Substitutions in a minibinder against 7,8-dihydroneopterin aldolase

A histidine in a surface loop is the landmark of this site on 7,8-dihydroneopterin aldolase from Alphaproteobacteria, the target of a 91-residue helical minibinder. Nothing here was measured: the structures were predicted, and each change in binding reflects how a model judged that variant's interface.

Target sequence: MAITRIFIRNLELLARIGIHGHEQGMPQPVRINVDLEAEASPRQDSVEEVVDYETIANGIRDIIADGHINLAETLAERIAAKCLADARVSKARIRVEKLHALQGAEAAGVEIERP

Starting binder: MKKKKKKKKKLSKKELEKLKKKYKKELEEKREEFYEKLSGEEAYEIFDEYINYSLDYIDSADDADADEFKEMFEWFKKKLELIMRILLRKQ

At the start, binder helix 3 placed W75, K78 and K79 against that histidine, target H100. Further along, I86 lay on target L14 and P29, while R85 and R89 paired with target E12. Helix 2 covered target M26 and P27. Throughout, positions 44 to 89 are the binder's and all others are the target's. The parent is the best design at each point.

1. The Y53→F, W75→F, L87→I variant lost predicted affinity. F75 and I87 kept their predecessors' partners, but F53 no longer reached target E23. Binder Y50 also lost its hydrogen bonds, and K79 its salt bridge to E23. Conservative substitutions apparently disturbed the polar contacts around them.

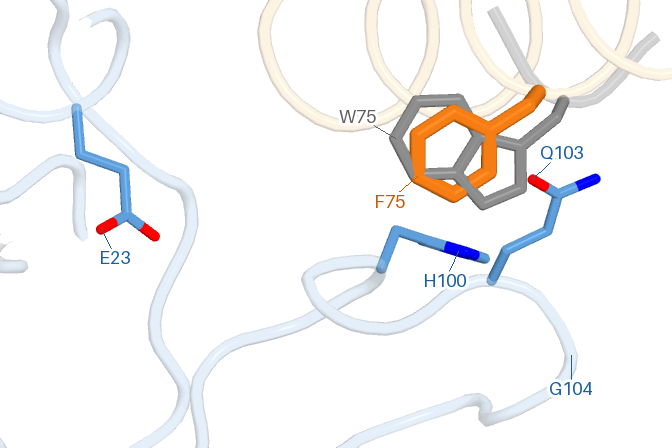
W75→F near target H100 and Q103, with the old side chain gray, the new one orange and target residues blue. The close-ups each come from a single predicted structure, whose polar contacts are dashed; the text counts only contacts that most of the models share.

2. The predicted outcome of R85→H with I86→Q was a large loss of binding. The model could not place this binder reliably, so its new contacts are unknown. Removing a salt bridge to target E12 and putting an amide over nonpolar L14 and P29 were both plausible costs.

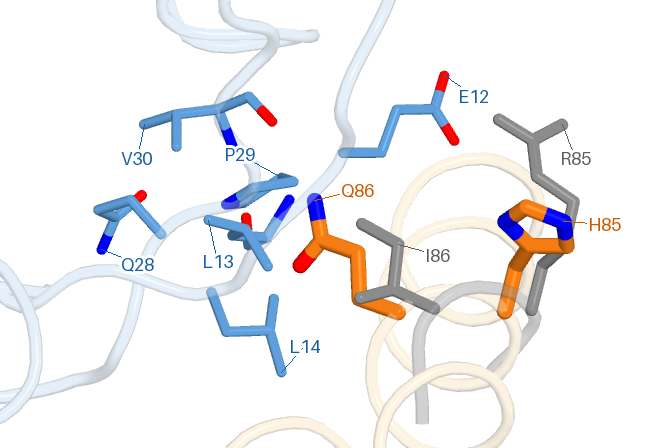
I86→Q and R85→H, overlaid on the parent's pose, near target E12, L14 and P29.

3. After K78→R, K79→S and R85→Y, the binder was expected to bind far more loosely. Again no dependable pose emerged. Serine is probably too short to reach target E23, Q28 and H100 as K79 had, and tyrosine lacks the charge that paired R85 with E12.

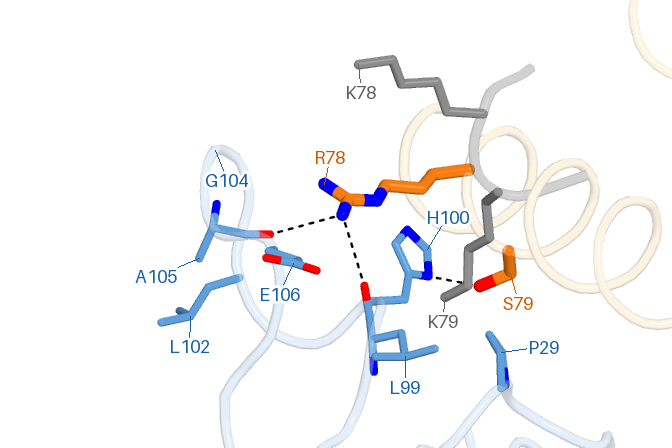
K79→S and K78→R near target L99, H100 and E106.

4. The K78→L, K79→R, I86→Y variant lost much of its predicted affinity. Both lysines beside target H100 were replaced, and a bulky ring took the compact isoleucine's place over L14 and P29. With the pose uncertain, the cause could not be narrowed down.

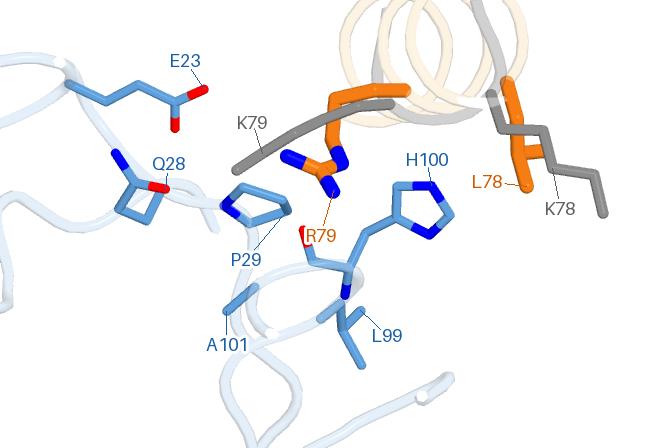
K79→R and K78→L, overlaid on the parent's pose, near target E23, Q28 and H100.

5. The computed outcome of E49→Y with E71→D was a large gain in binding. Y49 lay against target M26 as the glutamate had, and an aromatic ring is generally a better partner for methionine. D71 made no steady target contact, though its contribution was not tested separately. The binder shifted, bringing I46 onto M26 and both Y50 and Y53 onto H100. In exchange, Y50 lost its hydrogen bond to Q28, and Y53 left H22 and E23. This variant became the parent.

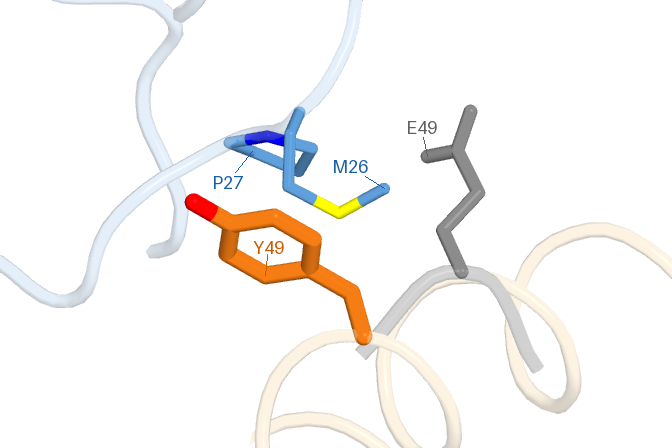
E49→Y beside target M26 and P27.

6. After Y49→E, K79→Y and L82→A, the binder was predicted to bind much more loosely. In the parent, K79 hydrogen-bonded to the target backbone at L99 and E106, whereas Y79 only rested against P29 and H100. A82 no longer reached E12 or L99. The pose also shifted, undoing the contacts that helix 2 had just gained.

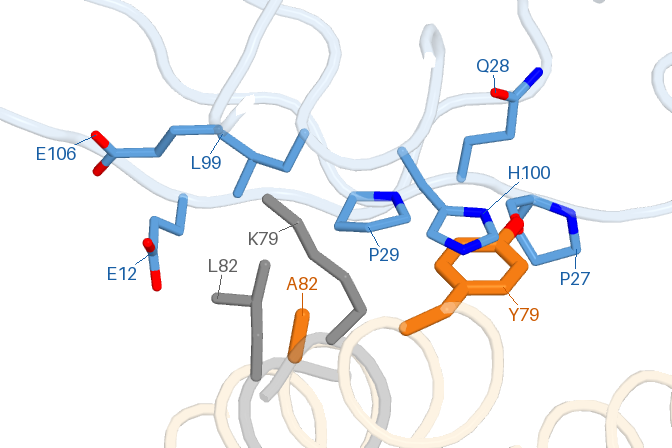
K79→Y and L82→A near target P29, L99, H100 and E106.

7. The Y44→R, W75→H variant lost modelled affinity. Position 44 had no steady target contact either way. W75 had spread across target H100, L102, Q103 and G104 and hydrogen-bonded to the A105 backbone. The smaller histidine bonded to the H100 backbone but covered only H100 and Q103, suggesting that ring area mattered.

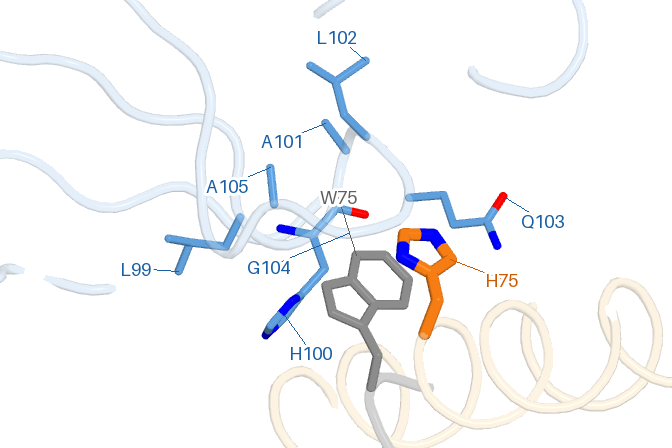
W75→H beside the target loop from L99 to A105.

8. The predicted outcome of F47→V, D63→N and L82→I was a gain in binding. Positions 47 and 63 made no steady target contact before or after. I82 kept target L99 but gave up E12 and P29, and binder I46 left L14, so the contacts do not explain the gain. All three substitutions were carried into the new parent.

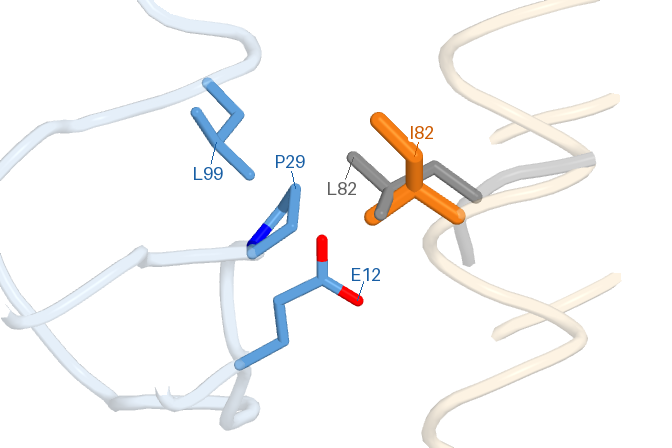
L82→I near target E12, P29 and L99.

9. After F76→L and I82→M, the binder was expected to bind far more loosely. L76 lost the phenylalanine's contact with target Q103, while the longer M82 reached H100 as well as L99. Binder Y50 and Y53 left H100, and K79 lost its bond to the L99 backbone. The new contacts seemingly did not make up for those lost.

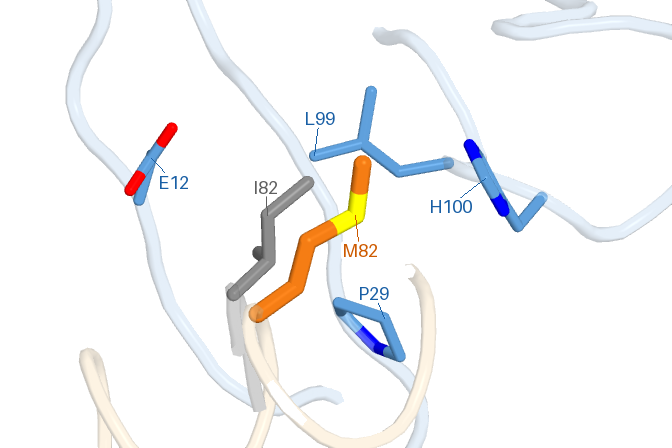
I82→M near target L99 and H100.

10. The Y49→I, K78→R, R89→Q variant dropped sharply in predicted affinity. I49 still met target M26, but R78 lay against H100 instead of pairing with E106, and neutral Q89 only grazed E12. Losing salt bridges at both ends of the site was a likely cost.

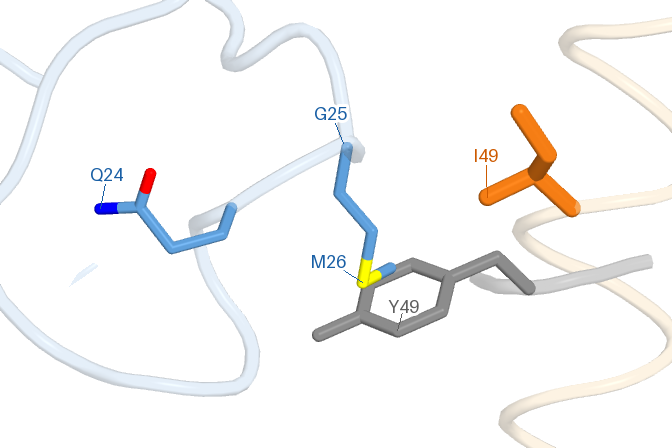
Y49→I beside target Q24, G25 and M26.

11. The modelled outcome of Y50→Q, K79→F and I86→L was a large loss of binding. Q50 lost the hydrogen bond to the target's P27 backbone. F79 stayed against L99 and H100, but its ring had no donor to replace the lysine's backbone bonds. L86 also missed L13, so each substitution removed something.

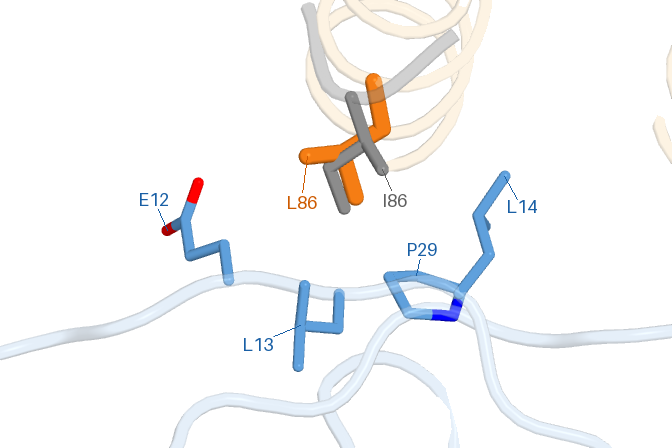
I86→L against target E12, L13, L14 and P29.

12. After E45→F and Y53→T, the binder was predicted to bind about as before. F45 settled onto target M26, which the glutamate had only brushed, while T53 nearly lost H100. Either both changes mattered little or they cancelled out. The parent was retained.

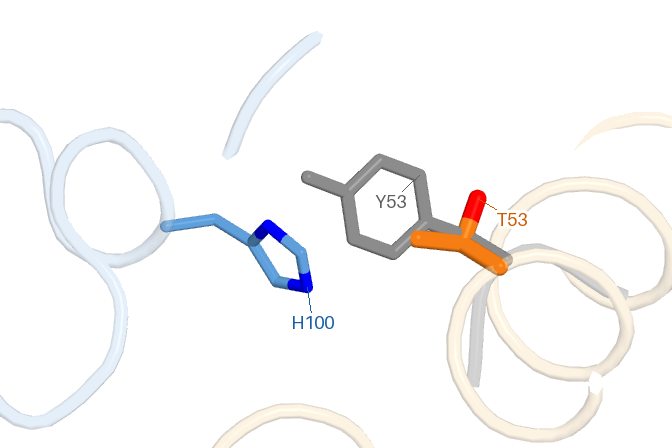
Y53→T beside target H100.

13. The I82→M, R85→Y variant lost a great deal of computed affinity. M82 kept target L99, but Y85 made no steady contact, and binder R89 lost its salt bridge too. Target E12 was thus left without either arginine, a plausible cause, although methionine at 82 had also featured in variant 9.

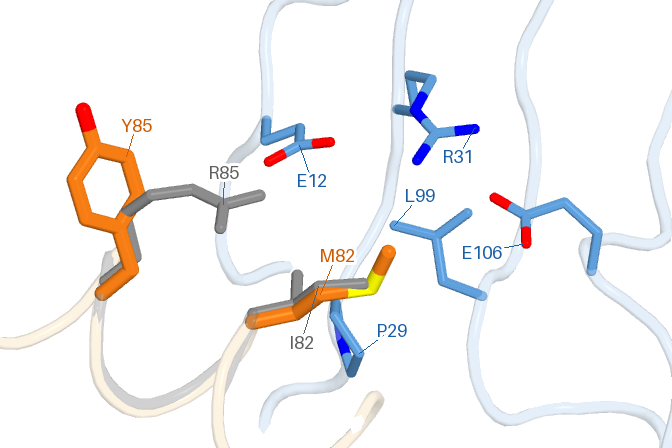
I82→M and R85→Y near target E12, P29 and L99.

14. The predicted outcome of M72→Y with W75→Q was a large loss of binding. Position 72 only skimmed target Q103 in either form. Q75 kept just G104 of the loop that tryptophan had covered, and lost the A105 backbone bond. This again suggested that the loop favored a broad ring.

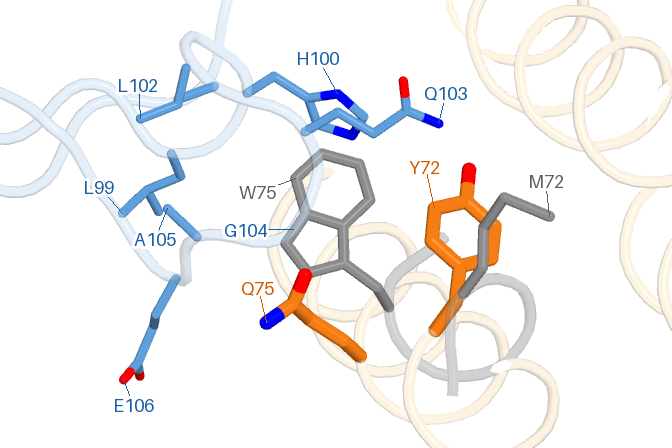
W75→Q and M72→Y near target H100, Q103, G104 and A105.

15. After I46→L, Y50→A and K78→E, the binder was expected to bind much more loosely. L46 lost target M26, and alanine could supply neither the tyrosine's packing nor its bond to the P27 backbone. In a shifted pose, E78 hydrogen-bonded to H100, but the charge reversal removed the salt bridge to E106.

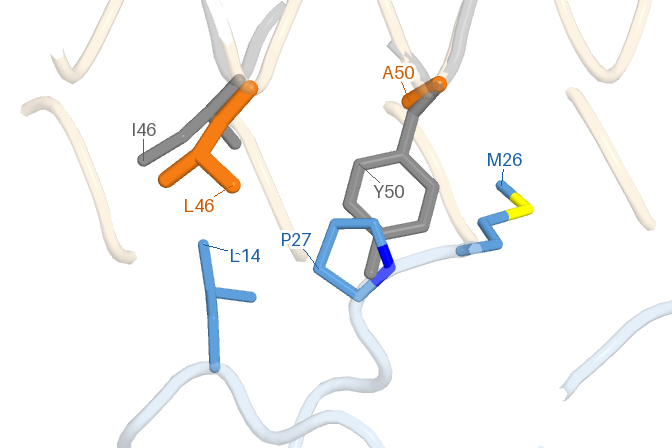
Y50→A and I46→L near target L14, M26 and P27, with the parent overlaid on the new pose.

16. The Y57→V, K79→E, I82→Q variant fell steeply in predicted affinity. V57 lost a marginal contact with target Q103, and Q82 put a polar group against nonpolar P29 and L99. E79 touched only H100. Its carboxylate could not donate the lysine's hydrogen bonds and may have been repelled by E106.

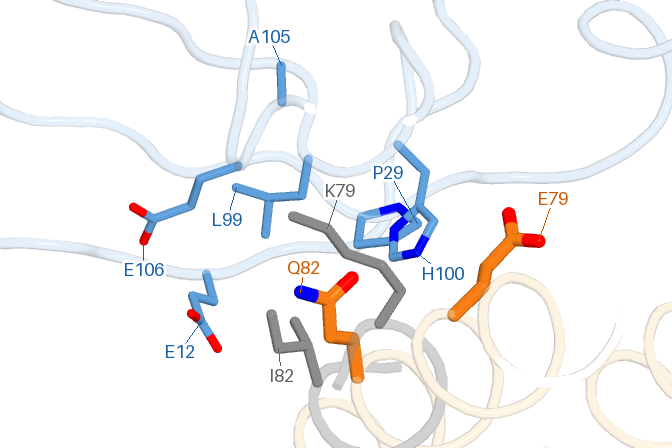
I82→Q and K79→E near target P29, L99, H100 and E106.

17. The computed outcome of Y53→T with K78→R was a large loss of binding. T53 lost target H100, R78 again traded E106 for H100, and binder K79 slipped off L99. Since T53 had been tolerated in variant 12, arginine was the likelier cause, unless F45 had compensated there.

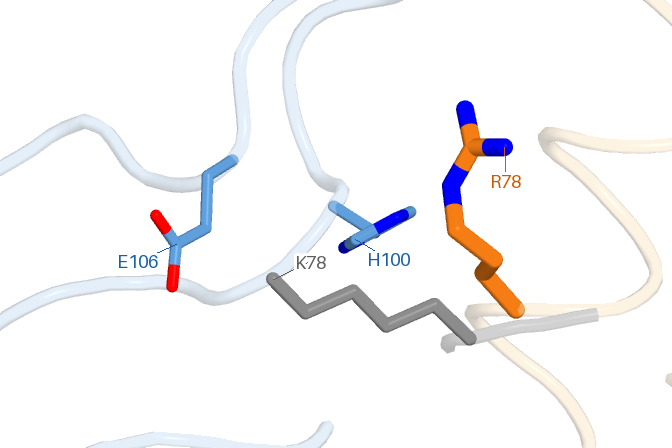
K78→R near target H100 and E106.

18. After Y50→W and K79→R, the binder was predicted to bind far more loosely. W50 kept the bond to the target's P27 backbone but exchanged M26 for Q28, and binder Y53 left H100. R79 kept the lysine's partners, adding a bond to the A105 backbone and a salt bridge to E106. The contacts do not readily explain so large a loss.

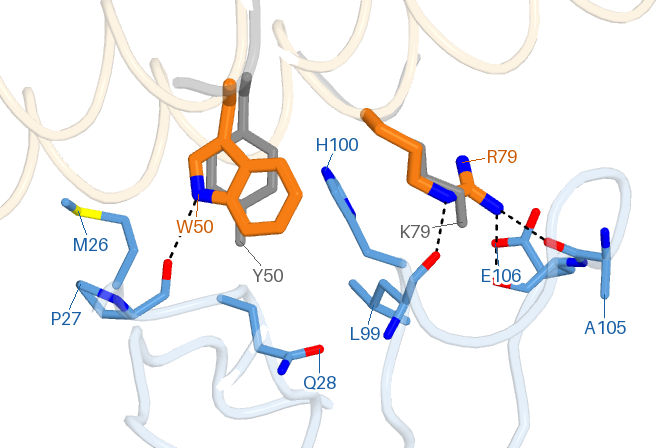
K79→R and Y50→W near target M26, P27, H100 and E106.

The best design was variant 8, which carried F47→V, E49→Y, D63→N, E71→D and L82→I. Its interface was modelled with confidence, and its predicted binding was far better than the starting binder's.

Final binder: MKKKKKKKKKLSKKELEKLKKKYKKELEEKREEFYEKLSGEEAYEIVDYYINYSLDYIDSADNADADEFKDMFEWFKKKLEIIMRILLRKQ

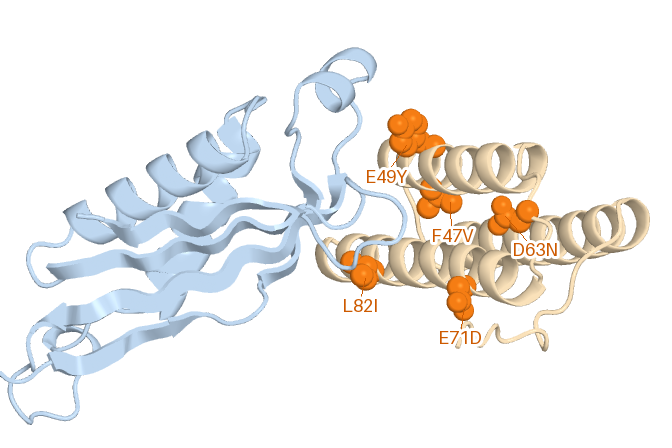
The final complex, with the target pale blue, the binder pale orange and the side chains changed from the start as orange spheres.

Because substitutions always came in groups, the preferences at single positions are inferences. Against the target loop from L99 to E106, the predictions favor a broad tryptophan at binder position 75, phenylalanine at 76, a lysine at 78 to pair with E106, and a lysine at 79 to donate hydrogen bonds to the backbone. Over target L99, L14 and P29 they favor compact, branched hydrophobic side chains, I82 and I86, with R85 and R89 supplying positive charge for E12. On helix 2 they favor Y49 against target M26, and Y50 spanning M26 and H100 while bonding to the P27 backbone. Position 53 may be more forgiving.

The predictions argue against shrinking the rings at 50 and 75, removing the positive charges facing E12 and E106, and placing polar groups at 82 or 86. Even lysine to arginine deserves caution, since every variant with arginine at 78 or 79 was predicted to bind much more weakly.